The target is a JAB domain-containing protein from Pseudomonadota: MIEVVLPANVAVKLRRELRRAGDREIGGVLAGEDLGGGRFLVADLSVQRSGGGVAHFVRDPGAHRRFMRRFLARTGNDYTRFNYLGEWHSHPSFPALPSGTDLRQMQGLIEERGQPANFLVLLVVKLGRGGEIEATGHAFRRGAHVVQARVAREEGGEVLAPKTPFERLSGTWMAWRREGAKWL

The starting design is a 65-residue minibinder: MINVQNMTDEEIEKLADEIIKDKKGKDKEKAKKALVEVFKKLARDPDSLGPIPILEIVAIFFDEE

Here is the predicted structure of the unmutated complex.
Amino acid sequence: MIEVVLPANVAVKLRRELRRAGDREIGGVLAGEDLGGGRFLVADLSVQRSGGGVAHFVRDPGAHRRFMRRFLARTGNDYTRFNYLGEWHSHPSFPALPSGTDLRQMQGLIEERGQPANFLVLLVVKLGRGGEIEATGHAFRRGAHVVQARVAREEGGEVLAPKTPFERLSGTWMAWRREGAKWL
Amino acid sequence: MINVQNMTDEEIEKLADEIIKDKKGKDKEKAKKALVEVFKKLARDPDSLGPIPILEIVAIFFDEE
């Protein structure tokens, strides 16, 4: 199982940006650090407001390219330990769960001809009660059904699960068939 | 399709050369080394991170947008 760790400094950045955005969906790319054993730190994330399609926050190549270039430079261009982990976006008015459209777009991204990654992660986030982050993580691989990724905090905290685990998602991602026919 | 999990080291080298074959400049060797390093990691470890899409790797080394 892929585990994604949200460190305190990135959680602070994320809470600030979610508060600033209010009811607007925002998102970006995830820069990751490989911790070993299927565990990955969200070392940084970019922030871009969507003007349209949600899963394509990263379709401003100039902005995300500069973000990733600066991130990788800070690591000394250690591409095997530090690299692209995936995408994130917020659902301020909905549960922090991916929509069928989100799933299709992420599966399309991992299936792209020029995409050599073994997996990509989608984090869907929101501010919950008390201003704490609620999040879900999902991992996408070529030719495979989407699976949940565990989301945890690094030291001193945990990312709260969505307050309502709903019956349609209990047990399997496959139960979410309504808008995600590709996932079925 | 770029799935390196079944590639040998020689196939990975050839893939990296193909990706940058039309690029020019002294950074070509650095770009190749970076591509090969990442692809070897991907081939050995199904849980390895990255890379950024190939077009982004090329853009980093060749000043493309």

The binder's second helix lies against target Tyr79, Thr80 and Pro116. The following loop crosses strands bearing target Phe40 and Tyr84, and the third helix reaches target Arg65. All structures and binding effects here, however plausible, are computed predictions and not measurements.

Each step mutates the current lead, the best binder so far. Mutated residues always belong to the binder, and the partners they touch belong to the target.

## Step 1: Leu42Phe

Leu42, in the second helix, rests on target Pro116 and hydrogen-bonds through its backbone to Asn118. What would you expect Leu42Phe to do to binding?

Probably nothing: the prediction is about level, so leucine stays. The backbone bond survives, but the Pro116 contact goes and the pose shifts, with gains and losses elsewhere that may cancel.

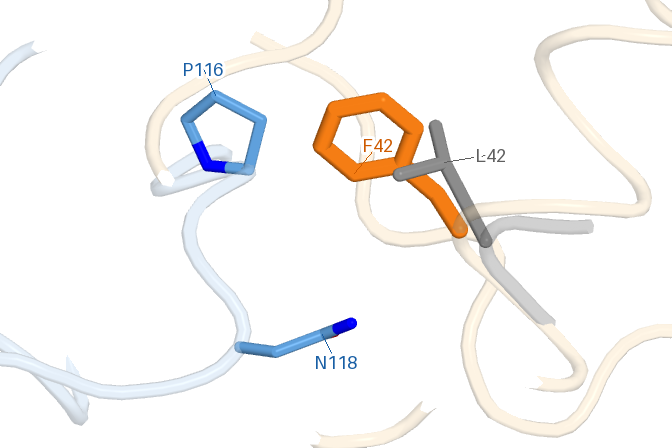
Leu42Phe near target Pro116 and Asn118, with the old binder laid onto the new pose, the old side chain gray, the new one orange and target residues blue. These views use one predicted model apiece and draw its polar contacts as dashes; a bond that most other predictions lack is treated as absent in the text.

## Step 2: Leu42His

Is the binder improved by Leu42His, which puts a polar ring where leucine meets target Pro116?

It appears not; predicted binding hardly changes, and the current lead stands. Histidine also loses Pro116 and keeps the bond to Asn118, suggesting that the backbone matters more here than the side chain.

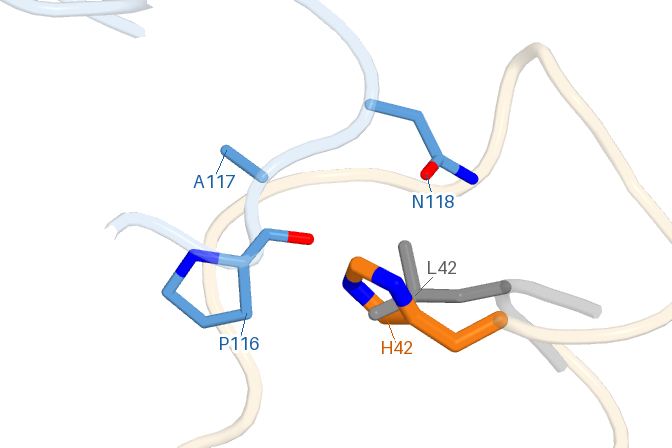
Leu42His beside target Pro116, Ala117 and Asn118.

## Step 3: Ile52Phe

Ile52, in the binder's loop, touches target Met68 and Tyr84. After Ile52Phe, does predicted binding go down?

No, it goes up, and this becomes the current lead. Phenylalanine keeps Tyr84 and exchanges Met68 for Leu109, Gln115 and Leu120. The larger ring probably fills a mostly hydrophobic pocket beyond isoleucine's reach.

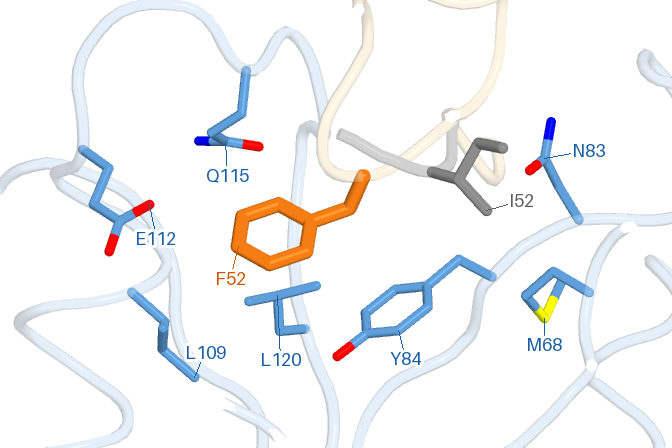
Ile52Phe among target Met68, Tyr84, Leu109, Gln115 and Leu120.

## Step 4: Asp47Asn + Leu49Ala + Phe61Val

In the loop, Asp47 forms a salt bridge with target Arg141, and Leu49 nestles among Gly32, Glu33, Asp34, Phe40, Asn83 and Leu85. Phe61, in the third helix, touches Tyr79. Could Asp47Asn + Leu49Ala + Phe61Val cost the binder some grip?

Yes, the modelled grip loosens, and the set is dropped. Asn47 touches target Ile2 and Gly38 but holds Arg141 by a neutral hydrogen bond, Ala49 keeps only Phe40, and Val61 hardly reaches Tyr79. Lost charge pairing and lost packing may both contribute.

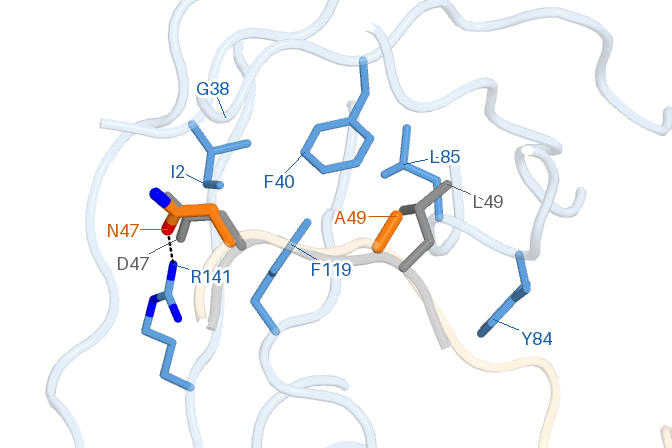
Leu49Ala and Asp47Asn with target Phe40, Leu85 and Arg141.

## Step 5: Val38Asn + Phe39Tyr

In the second helix, Val38 leans on target Tyr79 and Phe39 on Pro116. Would Val38Asn + Phe39Tyr make the binder better?

Probably not; the prediction is far worse, and the pair is discarded. No reliable pose emerges. Both mutations bring polar groups to hydrophobic contacts, where burying them may be costly.

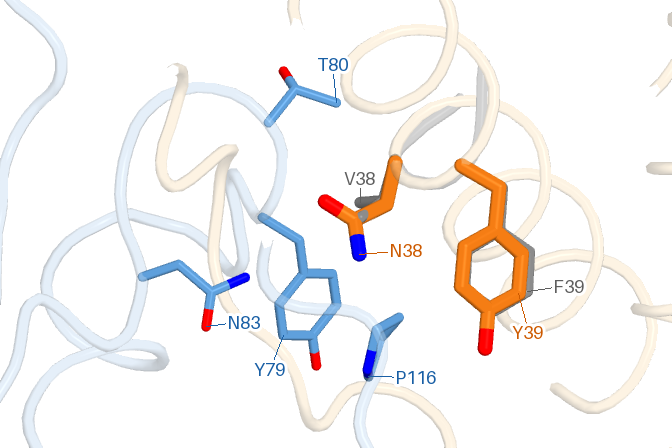
Val38Asn + Phe39Tyr laid onto the earlier pose, near target Tyr79 and Pro116.

## Step 6: Gly50Leu

Gly50, in the loop, only grazes target Asn83, Tyr84 and Ala117. Is Gly50Leu bad news for binding?

Yes, very bad news in the prediction, so glycine stays. The binder can no longer be placed with confidence. Perhaps there is no room for a side chain, or the loop needs backbone angles that only glycine adopts easily.

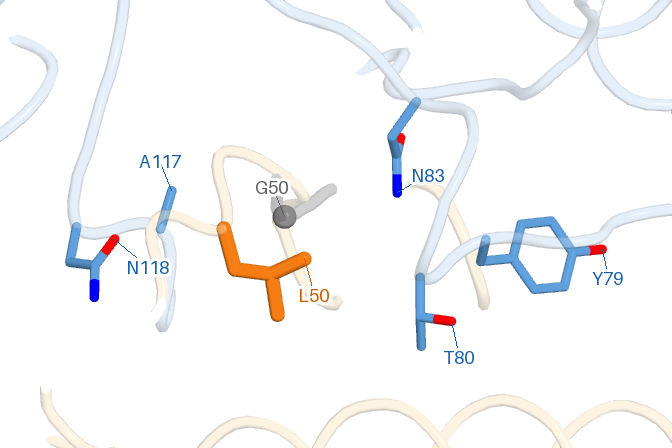
Gly50Leu near target Asn83, Ala117 and Asn118.

## Step 7: Leu42Ile + Pro53Tyr

Leu42 still contacts target Pro116 and Asn118, while the loop's Pro53 just brushes His64. What would you expect from Leu42Ile + Pro53Tyr?

Predicted binding strengthens greatly, making this the current lead. Ile42 keeps leucine's contacts, and Tyr53 hydrogen-bonds to Arg59 and lies against His64 and Arg65. Binder Glu37 also engages target Tyr79 and Thr80. The tyrosine's reach is a tempting explanation, but neither mutation is tested alone.

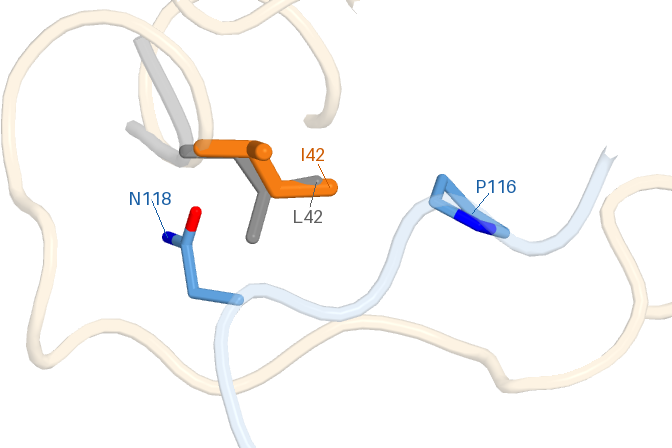
Leu42Ile beside target Pro116 and Asn118.

## Step 8: Asp45Leu

Asp45, in the loop, bonds through its backbone to target Asn118 and sits near the like charge of target Asp34. Is the binder improved by Asp45Leu?

It appears not; computed binding worsens sharply, and aspartate stays. With no dependable pose, the cause is uncertain. Aspartate may help shape the loop, outweighing any repulsion.

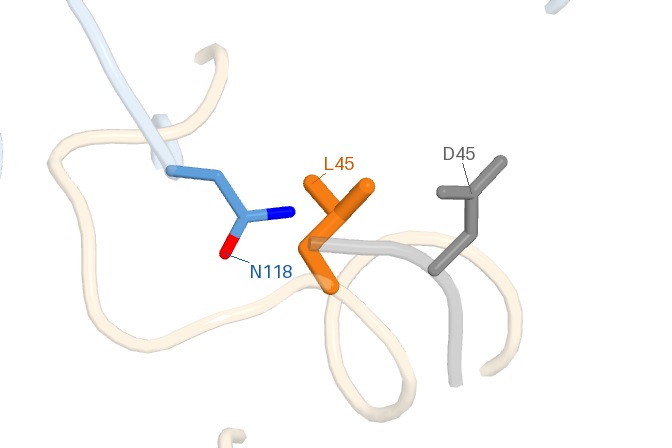
Asp45Leu laid onto the earlier pose, beside target Asn118.

## Step 9: Ile2Met + Asp27Asn + Ala59Asp

Ile2, near the binder's amino terminus, touches target Gly114. Asp27, in the second helix, has no steady partner, and Ala59, in the third, skims Arg69. After Ile2Met + Asp27Asn + Ala59Asp, does predicted binding fall?

No, it rises, and all three enter the current lead. Asp59 forms a salt bridge with Arg65, while Met2 and Asn27 make no lasting target contact. An acid plausibly suits this arginine-bearing target helix, though its effect is not isolated.

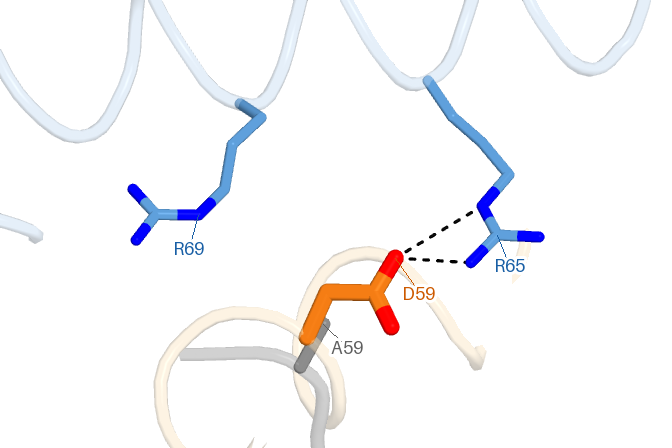
Ala59Asp with target Arg65 and Arg69.

## Step 10: Asn3Ala + Leu49Gln + Tyr53Gln

Asn3 touches target Arg142, Leu49 fills the pocket by Phe40, and Tyr53 covers Pro61, His64 and Arg65. Could Asn3Ala + Leu49Gln + Tyr53Gln loosen the binder's grip?

Yes, the predicted loss is large, and the set is rejected. Ala3 loses its contact, and Gln53 scarcely meets Arg65. Gln49 hydrogen-bonds to the target backbone but packs less widely. The new bonds apparently cannot repay the combined loss of packing.

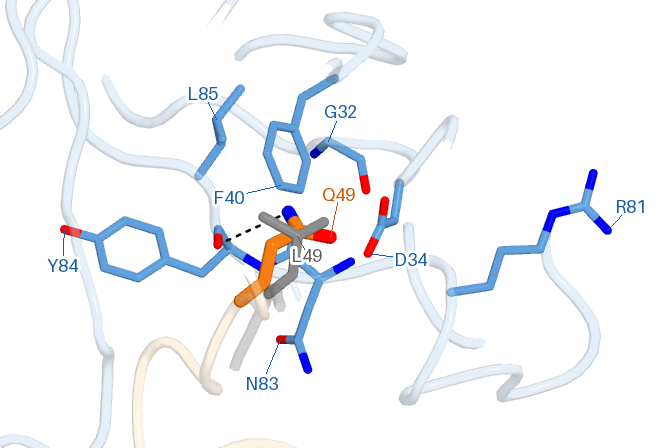
Leu49Gln among target Gly32, Phe40, Asn83 and Tyr84.

## Step 11: Val38Gly + Phe52Tyr

Val38 rests on target Tyr79, and Phe52 occupies the pocket around Tyr84, Leu109 and Leu120. Would Val38Gly + Phe52Tyr make a better binder?

Probably not; it is predicted to be far worse and is set aside. Gly38 loses Tyr79, and Tyr52 loses Leu109, Glu112 and Leu120. Glycine may weaken the helix, and the added hydroxyl may sit poorly among leucines.

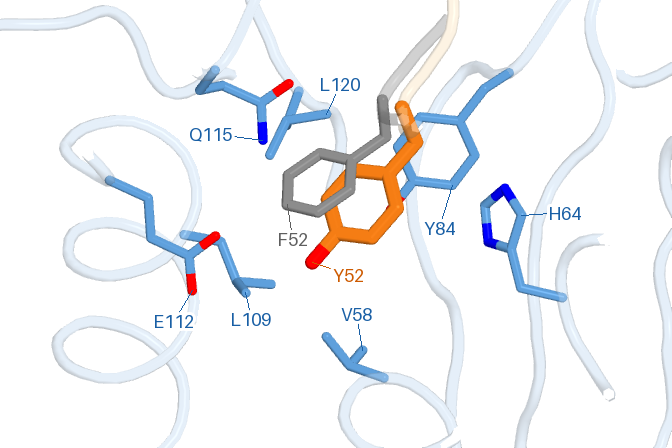
Phe52Tyr with target His64, Tyr84, Leu109 and Leu120.

## Step 12: Pro46Trp + Ser48Gln

In the loop, Pro46 hydrogen-bonds through its backbone to target Arg141, and Ser48 bonds to Asn118. Is Pro46Trp + Ser48Gln bad news for binding?

Yes, predicted binding falls steeply, and neither is kept. There is no trustworthy pose to inspect, but losing proline's rigidity or crowding serine's place could disturb the loop.

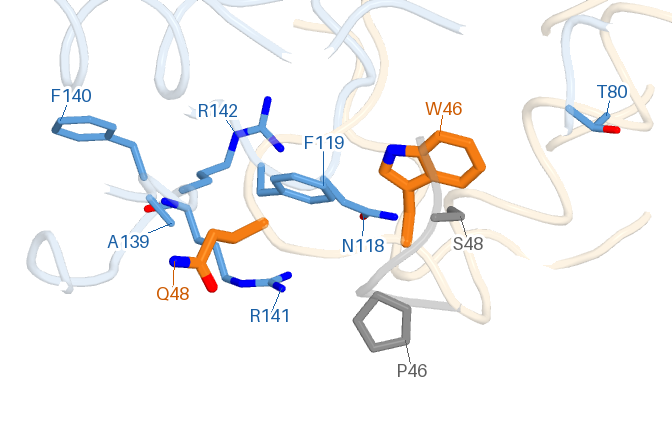
Pro46Trp + Ser48Gln laid onto the earlier pose, near target Asn118 and Arg141.

## Step 13: Asn3Tyr + Tyr53Ala

Asn3 lies against target Arg142, and Tyr53 against Pro61, His64 and Arg65. What should Asn3Tyr + Tyr53Ala do to binding?

The prediction is that it weakens, so the current lead stands. Tyr3 keeps Arg142 and adds a bond to the backbone of Glu111, but Ala53 has no steady partner, and binder Phe52 slips off target Leu109. Losing the ring at 53 is a likely, though unproven, cause.

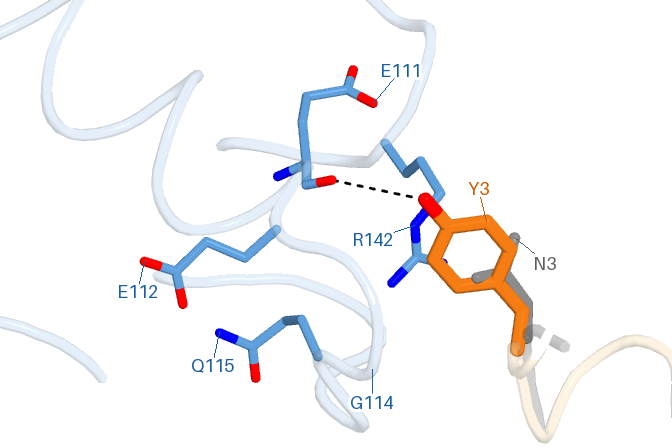
Asn3Tyr near target Glu111 and Arg142.

## Step 14: Ala34Val

Binder Ala34, in the second helix, sits against target Tyr79. Is the design improved by Ala34Val?

It appears not; modelled binding is much worse, and alanine stays. Valine still touches Tyr79, but binder Glu37 loses its hydrogen bond to that tyrosine, and binder Gln5 its bond to Arg142. The branched side chain may nudge a closely fitted helix out of place.

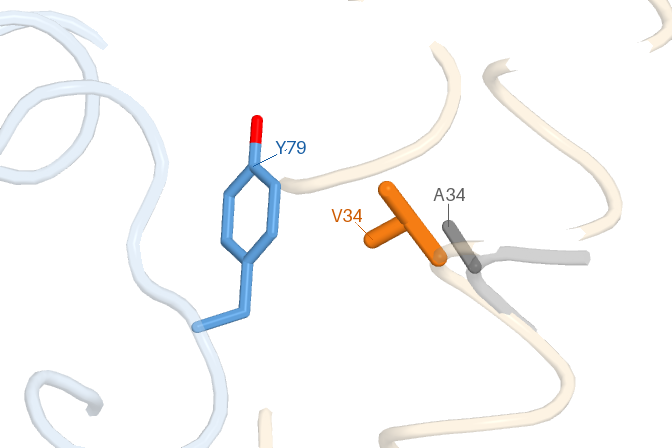
Ala34Val against target Tyr79.

## Step 15: Ala34Thr + Phe39Trp

Ala34 meets target Tyr79, while Phe39 now only grazes Pro116. After Ala34Thr + Phe39Trp, does predicted binding go down?

Yes, a long way, and the pair is dropped. The direct contacts look unchanged and explain little, but binder Gln5 and Glu37 again lose hydrogen bonds. Threonine branches like valine and may crowd the site similarly, though tryptophan could contribute.

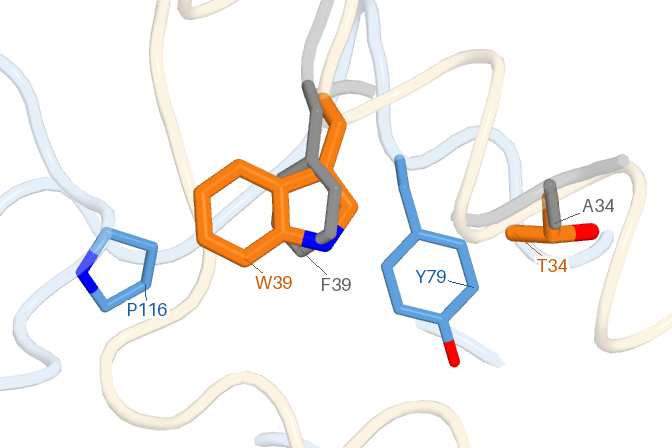
Ala34Thr + Phe39Trp with target Tyr79 and Pro116.

## Step 16: Ala34Trp + Leu49Val

With Ala34 on target Tyr79 and Leu49 in the Phe40 pocket, could Ala34Trp + Leu49Val cost the binder some grip?

Yes, the computed grip is far looser, and both are discarded. No convincing pose is found. Tryptophan may be too bulky where even valine fares badly, and valine may be too short to replace Leu49.

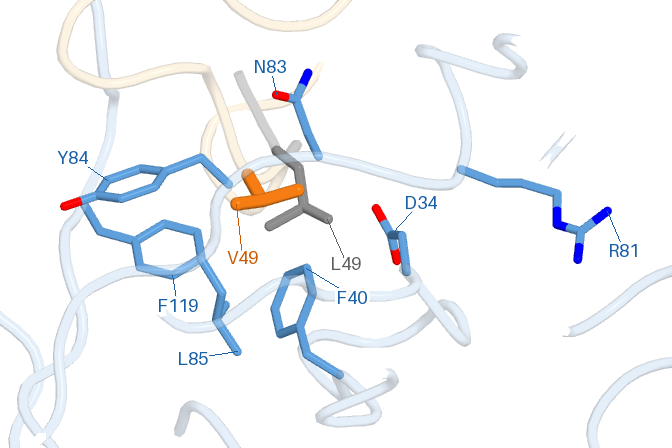
Leu49Val among target Phe40, Asn83, Leu85 and Phe119.

## Step 17: Leu49Tyr

Leu49 touches a pocket that includes target Phe40, Leu85 and Phe119. Would Leu49Tyr make the binder better?

Probably not; the prediction is far worse, so leucine stays. Tyrosine keeps most of the packing and bonds to the backbones of Gly32 and Asn83, so its own contacts do not explain the drop. Its bulk may displace neighbours, since binder Ser48 loses its side-chain bond to Asn118 and binder Phe52 leaves His64.

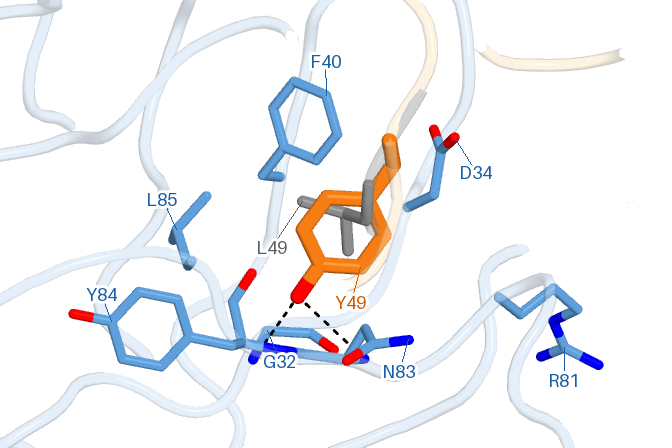
Leu49Tyr among target Gly32, Phe40, Asn83 and Leu85.

## What the target asks of a binder

The best design comes from step 9 and carries Ile2Met + Asp27Asn + Leu42Ile + Ile52Phe + Pro53Tyr + Ala59Asp. It is predicted to bind far better than the start.

Its sequence is: MMNVQNMTDEEIEKLADEIIKDKKGKNKEKAKKALVEVFKKIARDPDSLGPFYILEIVDIFFDEE

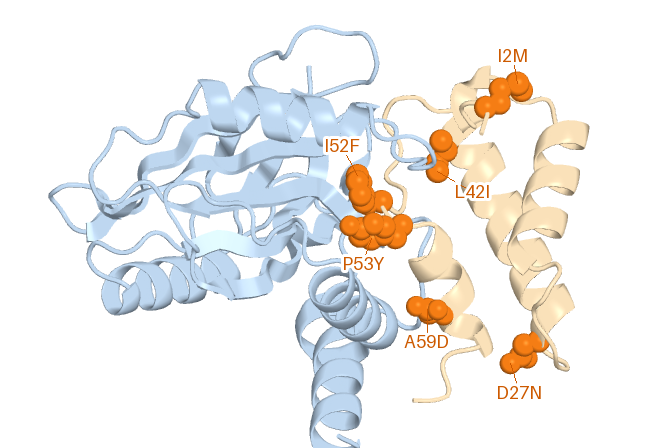
The final complex, with the target pale blue, the binder pale orange and side chains that differ from the start as orange spheres.

The predictions favor an interface carried by the binder's loop, with leucine at 49 in the target's Phe40 pocket and phenylalanine at 52 reaching target Leu109 and Leu120. Tyrosine at 53 and aspartate at 59 appear to suit the target helix around His64 and Arg65, although both arrive with other mutations. Binder residues 45 to 48 supply polar links to target Asn118 and Arg141. Against target Tyr79, the second helix does best with a small alanine at 34 and probably a hydrophobic residue at 38, while position 42 is more forgiving.

The predictions disfavor extra bulk at binder positions 34 and 50, leucine in place of Asp45, and every tested design that replaces Leu49. They also caution against trading snug hydrophobic packing for extra hydrogen bonds.